Side-chain changes in a nanobody against a Ruminiclostridium carrier domain-containing protein

The starting design was a nanobody that sat across a largely helical face of its target, a carrier domain-containing protein from Ruminiclostridium, chiefly through CDR2 and CDR3. All structures and binding effects described here were predicted by a model, and experiments might show otherwise.

Target sequence: MNEEIFQRLQKIFFTRFNIDFKSKSTMDYEKHLLGEDWGLKPRDLLVLFIDIESQFGISISEKEIERGNFSSINNLVRIISTETACKIGCGMR

Starting nanobody: QVQLVESGGGLVQPGGSLRLSCAASGISYDDYAMGWYRQAPGKQRELVARSIDDSSTYYADSVKGRFTISRDNDKSTVYLQMNSLKPEDTAVYYCNILTIDGRTGQLATSWGQGTQVTVSS

Co-folded model of the target and the binder:
């Protein structure tokens, strides 16, 4: 589950931002994407958001947006995993 | 505050066409994306099409080849041309905007009130 999500994020980052995850450590996956280690600009987060919704076929919840959780690789994997599970069978359970 | 005004919905026969429009006002950010979602009764809201800055356009697989999004950046307006409509396209269509604060990176989303599209024979 999370490995497939992680691999697809790697492709997005390489294609959109020319960032290769091979240059990163597991410590970097906790860091903010706007920080020095990732160096994304605010506009890059907009592009990333849309690519994630499109490629994973999900709608990221307003709560995640309002709470500022669209912020690090680890958070993105969690959000995508949660929203993908919701798409399949989330709700009144 | 951002306000979105949708128009162009209605009742149409299968195989027919409709054109939806959505105009945004009150945008105070330099970067934003606009698009369309839809929600049929008893189903989750789904992305239909979205466009950012002329650089990227996305379509759901279920509408590719039939729907076309276009955008007038000068007017902050997005359009959805819907051709070859099917009963399965019946839904409330919502315009959506995604903005980002250029100083903080904070994302925000706003929705229109929706416009009904009904495809029925």
């Amino acid at each position: 589950m999370n490995e497939e999500i992680f691999q697809r994020l790697q492709k997005i980052f390489f294609t959109r931002f020319n960032i290769d995850f091979k240059s990163k450590s597991t410590m970097d996956y906790e860091k903010h994407l706007l920080g020095e280690d990732w160096g994304l600009k605010p506009r890059d987060l907009l592009v990333l958001f849309i690519d994630i919704e499109s490629q994973f076929g999900i709608s990221i919840s307003e709560k995640e947006i309002e709470r500022g959780n669209f912020s690090s690789i680890n958070n993105l994997v969690r959000i995508i995993s949660t929203e993908t599970a919701c798409k399949i069978g989330c709700g009144m359970r | 505050q951002v306000q979105l005004v949708e128009s162009g919905g209605g009742l149409v026969q299968p195989g027919g066409s409709l054109r939806l429009s959505c105009a945004a006002s009150g945008i105070s950010y330099d970067d934003y994306a606009m698009g369309w979602y839809r929600q049929a009764p008893g189903k989750q809201r789904e992305l239909v099409a979205r466009s950012i800055d002329d650089s990227s356009t996305y379509y759901a697989d279920s509408v590719k080849g039939r729907f076309t999004i276009s955008r007038d950046n000068d007017k902050s307006t997005v359009y959805l041309q819907m051709n070859s409509l099917k009963p399965e396209d019946t839904a409330v269509y919502y315009c959506n905007i995604l903005t980002i604060d250029g100083r903080t990176g904070q994302l925000a989303t706003s929705w229109g009130q929706g416009t009904q599209v009904t495809v029925s024979s």

With each chain numbered sequentially, the nanobody's Ile52, Leu98, Ile100 and Leu107 covered a hydrophobic patch formed by target Pro42, Leu45, Leu46, Val47, Phe49, Ile50 and Phe70. Salt bridges flanked the patch, joining binder Asp31 and Asp53 to target Arg43 and binder Arg50 to target Glu53. At the edges, binder Tyr58 hydrogen-bonded to target Arg16 and Asp51, and binder Thr109 rested against target Glu62 and Ile65. Each variant was made from, and compared with, the best design so far, called the working design.

The variant R50N+L98F was expected to be a weaker binder than the starting design. Asn50 still touched target Ile50 but lost the salt bridge to Glu53, while Phe98 kept target Phe49 and exchanged Leu46 for Ile65. Binder Leu107 also left Phe49. Either the missing charge or the bulkier ring could have been responsible.

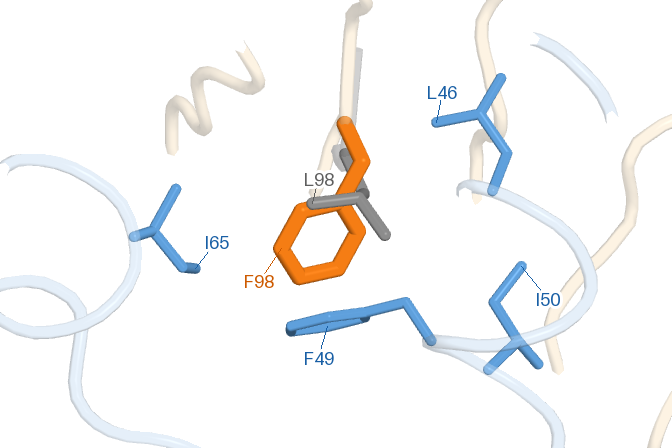
L98F beside target Leu46, Phe49 and Ile65, with the old side chain gray, the new one orange and target residues blue. These views use one predicted model apiece and draw its polar contacts as dashes; the text goes by what most predictions agree on, which may be fewer bonds.

T109S was expected to give a stronger binder, and it became the working design. Threonine had lain against target Glu62 and Ile65, whereas serine hydrogen-bonded to Glu62, perhaps because removing the methyl group freed the hydroxyl to face the carboxylate. Elsewhere, binder Arg50 gained packing against target Phe49 and Glu53, and the backbone of binder Ser55 bonded to target Arg16.

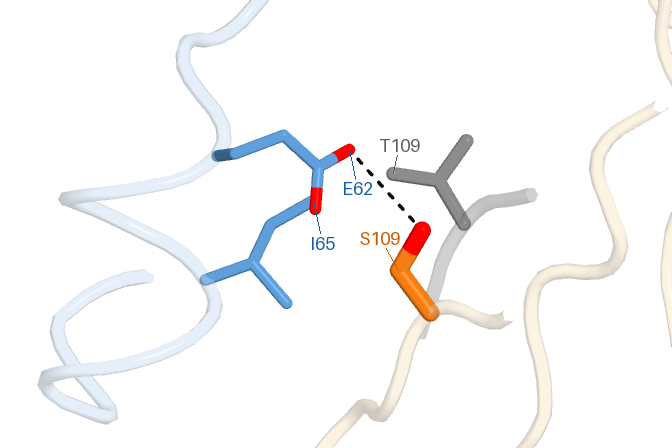
T109S with target Glu62 and Ile65.

With Y32F+L98S, a weaker binder was expected. Binder position 32 only grazed target Leu46 with either ring, but Ser98 gave up leucine's close fit against target Leu46 and Phe49, and the bond from binder Ser109 to target Glu62 disappeared. A small polar residue probably left the hydrophobic patch poorly covered, although the two mutations were not separated.

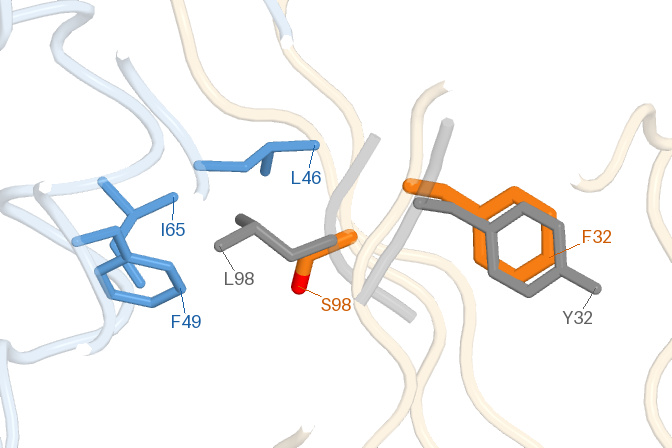
Y32F+L98S near target Leu46, Phe49 and Ile65.

L98F alone was expected to make a much weaker binder. The ring again touched target Phe49 and Ile65 instead of Leu46 and Phe49, and binder Arg50 and Tyr58 lost their packing against target Glu53. Hydrophobicity alone therefore seemed insufficient here, with the site apparently better matched to leucine's size and shape.

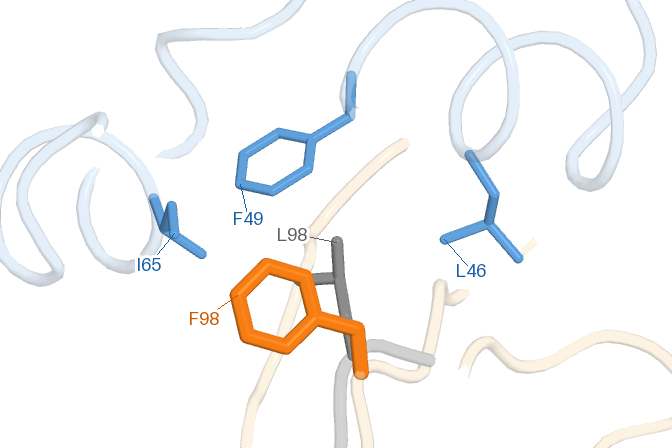
L98F among target Leu46, Phe49 and Ile65.

For R50Y+L98N, the expectation was a much weaker binder. Tyr50 retained only target Ile50, losing Phe49 and the Glu53 salt bridge, while Asn98 kept target Phe49 but not Leu46. The nanobody also shifted on the target, plausibly because a charged anchor and a hydrophobic one had been disturbed together.

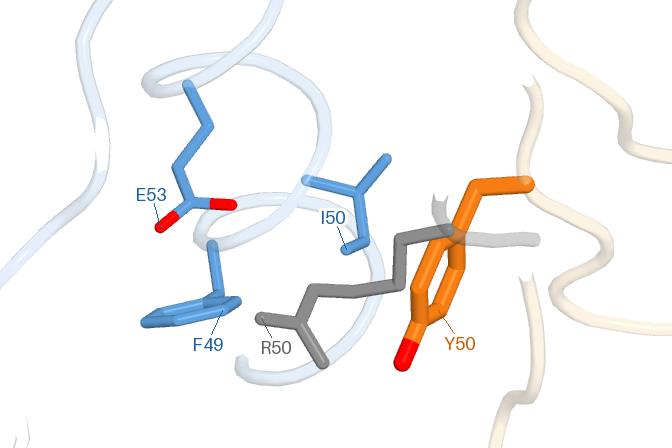
R50Y with target Phe49, Ile50 and Glu53.

Y58D+A108V was expected to be a weaker binder. In the working design Tyr58 lay against target Glu53 and Ser54, but the shorter aspartate only brushed Ile50 and Ser54, and its charge may have been unwelcome near the glutamate. Val108 made no lasting contact, where alanine had lightly touched target Ile65.

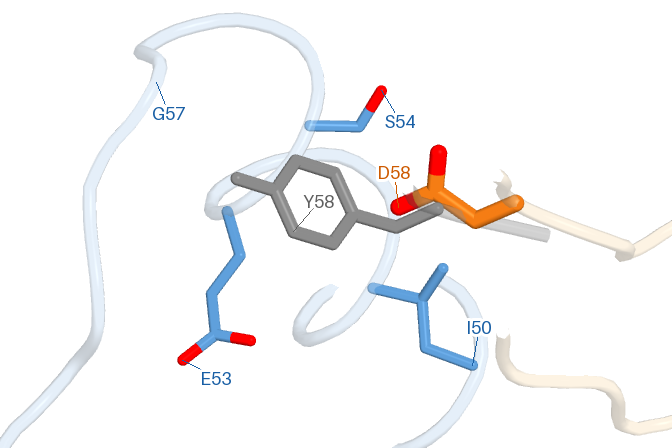
Y58D near target Ile50, Glu53 and Ser54.

Combining I52L+D53Y was expected to yield a weaker binder. Ile52 had spanned target Leu46, Val47 and Ile50, whereas Leu52 reached only Ile50. Tyr53 lay against target Arg43 and Leu46 and bonded to the Arg43 backbone, but the salt bridge from this position was gone. The new contacts apparently did not repay these losses.

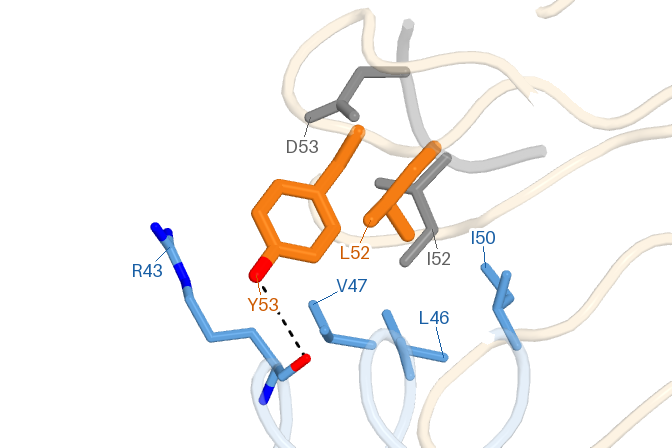
I52L+D53Y with target Arg43, Leu46, Val47 and Ile50.

D31F+I52Y+N96W+L98F was expected to be a far weaker binder. Phe31 touched target Arg43 and Leu46 but could not form aspartate's salt bridge, and Tyr52 traded target Leu46 and Val47 for a hydrogen bond to Glu53. Trp96, replacing an asparagine that scarcely met the target, joined Phe98 against target Phe49. The nanobody moved, suggesting that the interface could not hold so much aromatic bulk in its former arrangement.

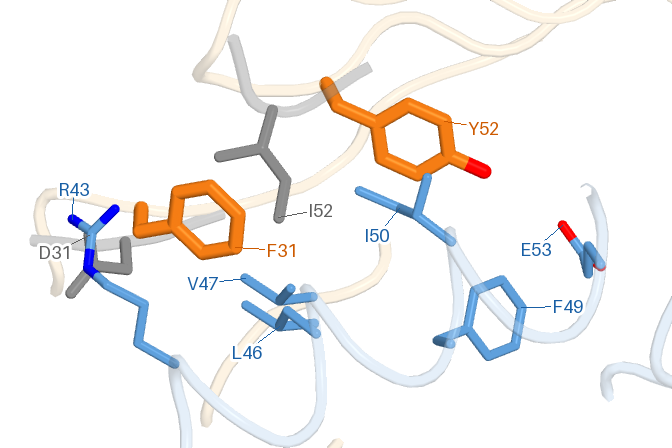
D31F+I52Y with target residues including Arg43, Leu46, Ile50 and Glu53.

A weaker binder was expected from S109A. Without the hydroxyl, the hydrogen bond to target Glu62 vanished, and alanine made only glancing contact with target Ile65. This supported the view that serine's advantage over threonine came from a well-placed polar group as well as from its smaller size.

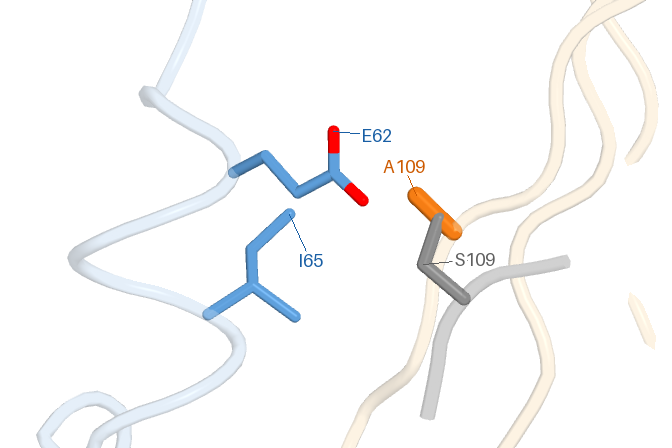
S109A beside target Glu62 and Ile65.

Y32L+G105V was expected to produce a much weaker binder. Leu32 stayed as marginal to target Leu46 as tyrosine had been, while Val105 settled against target Leu34, which glycine had hardly reached. However, binder Asp31 lost packing against target Arg43, as did binder Arg50 against target Phe49. The local contacts did not explain so large a decline.

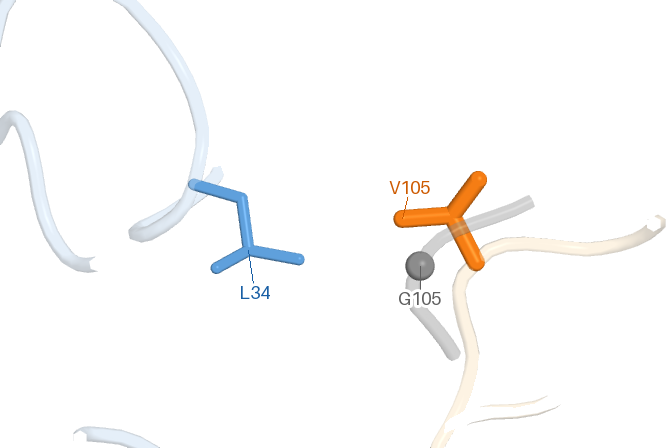
G105V next to target Leu34.

The single mutation R50L was expected to leave a much weaker binder. Leucine preserved contact with target Ile50 but lost Phe49 and Glu53, including the salt bridge. Arginine seemed to suit this boundary because its long aliphatic stem could lie on the hydrophobic patch while its charged tip reached the neighboring acid.

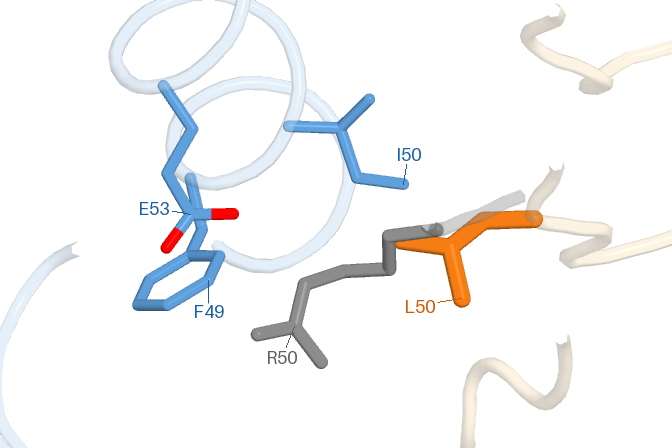
R50L against target Phe49, Ile50 and Glu53.

I100V+D101N+G105R+Q106H was expected to be a stronger binder, and all four mutations were carried forward. Arg105 lay along target His32 and Leu34 and bonded to His32 through its own backbone, while His106 rested on target Gly68, which glutamine had only skimmed. Val100 kept target Pro42 and Leu46 but let go of Leu45, and position 101 still made no steady contact. Closer engagement of the target's loops was a plausible cause, though no mutation was isolated.

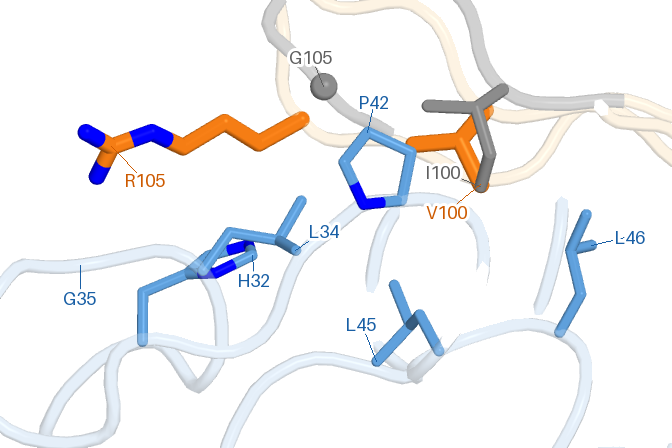
I100V+G105R with target His32, Leu34, Pro42, Leu45 and Leu46.

Against this new working design, V100L+R105H was expected to be a much weaker binder. Leu100 kept target Pro42 and reached Leu34 and Leu45, but left Leu46. His105 still touched target His32 and Leu34 without the backbone hydrogen bond, and binder His106 came away from target Gly68. The pair may have unsettled the fit of CDR3.

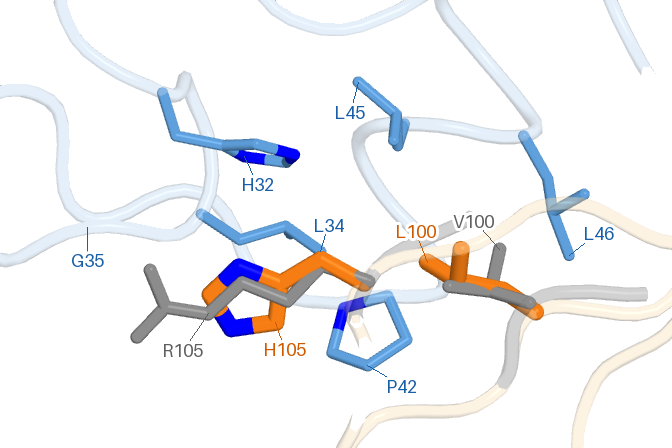
V100L+R105H with target His32, Leu34, Pro42, Leu45 and Leu46.

I52L+Y58L was expected to give a stronger binder and became the working design. Leu52 kept target Leu46 and Val47 and exchanged Ile50 for Arg43. Leu58 left target Glu53 and Ser54 for Ile50, which binder Ser56 now touched as well. Since I52L had also appeared in the unfavorable pairing with D53Y, its value probably depended on its neighbors; here the Asp53 salt bridge survived and other residues covered target Ile50.

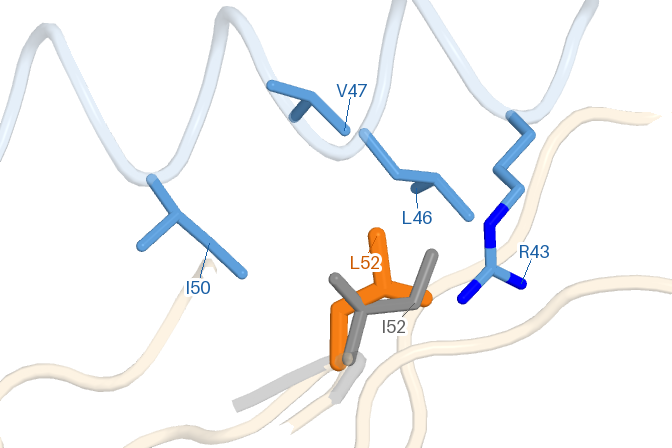
I52L among target Arg43, Leu46, Val47 and Ile50.

With D53I+L107V, a much weaker binder was expected. Ile53 lost the salt bridge to target Arg43 and found no stable partner, and binder Leu52 slipped off target Arg43 and Leu46. The shorter Val107 kept target Phe70 and gained Ile65 but no longer reached Leu45 or Phe49. Both sites may have contributed.

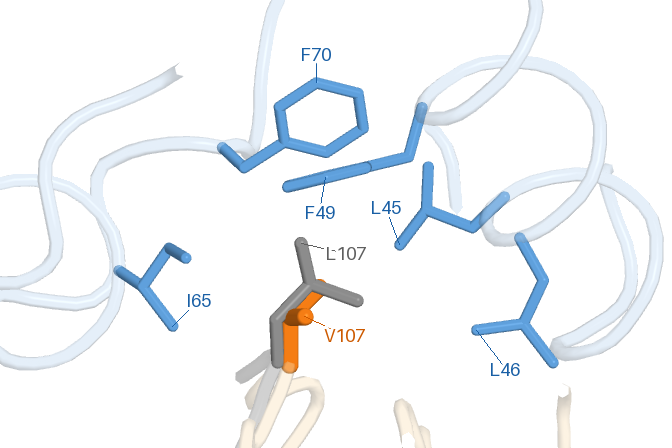
L107V near target Leu45, Phe49, Ile65 and Phe70.

Y32R+L52D+D53F+L98I was expected to be a far weaker binder. The variant could not be placed reliably on the target, so its contacts were unknown. Chemically, it put a charge where Leu52 had covered target Leu46 and Val47 and removed an established partner of target Arg43, but the effect could not be assigned to any one mutation.

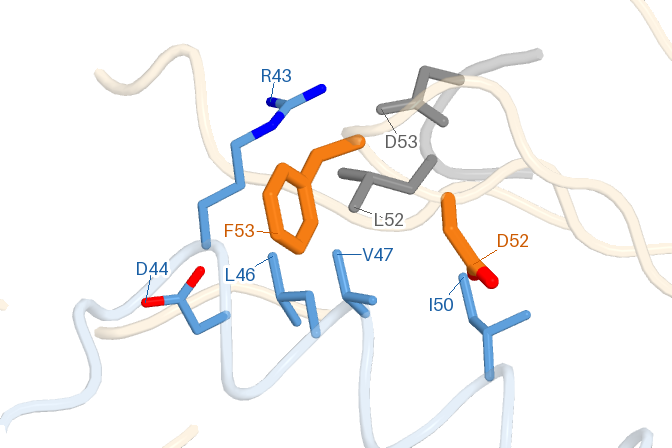
L52D+D53F laid onto the working design's pose, with target Arg43, Asp44, Leu46, Val47 and Ile50.

S28T+A33I was expected to make a weaker binder. Position 28 had no persistent contact before or after. Ile33 pressed against target Leu46, Phe49 and Ile50, a surface alanine had scarcely reached, but binder Leu98 lost target Leu46 and binder Arg50 lost target Ile50. The added bulk seemed to compete with residues already serving that patch.

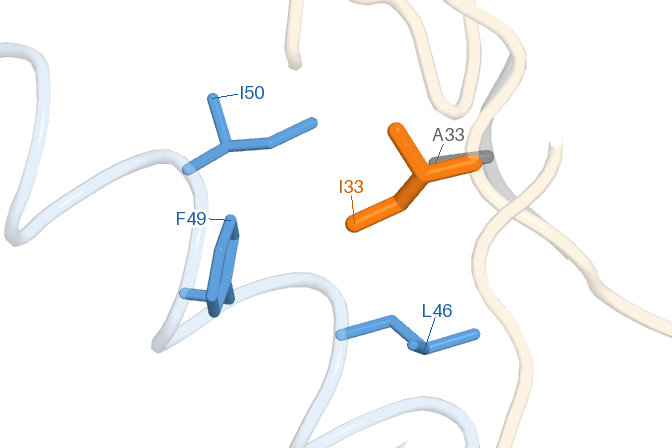
A33I with target Leu46, Phe49 and Ile50.

The best design overall thus carried I52L+Y58L+I100V+D101N+G105R+Q106H+T109S. It was expected to be a much stronger binder than the starting nanobody, and its interface was predicted with confidence.

Final nanobody: QVQLVESGGGLVQPGGSLRLSCAASGISYDDYAMGWYRQAPGKQRELVARSLDDSSTLYADSVKGRFTISRDNDKSTVYLQMNSLKPEDTAVYYCNILTVNGRTRHLASSWGQGTQVTVSS

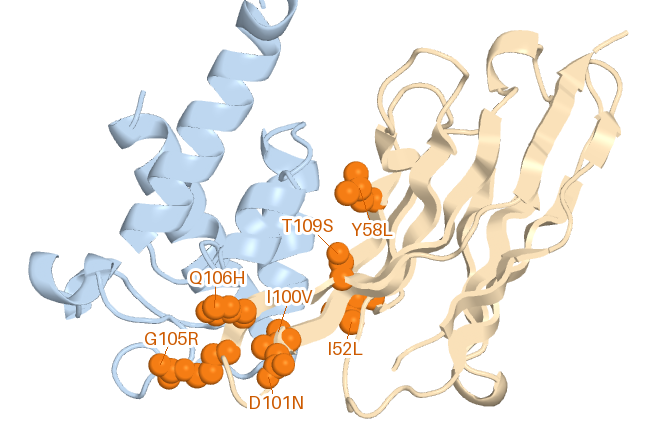
The final complex, with the target pale blue, the binder pale orange and side chains that differ from the start as orange spheres.

Taken together, the predictions favored medium-sized aliphatic side chains over the target's hydrophobic center. Binder Leu98 covered target Leu46 and Phe49, and binder Leu107 covered target Leu45, Phe49 and Phe70, while the nanobody's Leu52, Leu58 and Val100 extended the cover to target Val47, Ile50 and Pro42. Around this center they favored complementary charges, with arginine at binder position 50 for target Glu53 and aspartates at 31 and 53 for target Arg43. At the rim they favored serine at binder position 109 for target Glu62 and, as part of a combined change, Arg105 and His106 against the target loops bearing His32, Leu34 and Gly68. They disfavored variants that traded salt bridges for hydrophobic contact, placed an aromatic or small polar residue at binder position 98, or added bulk where the patch was already occupied.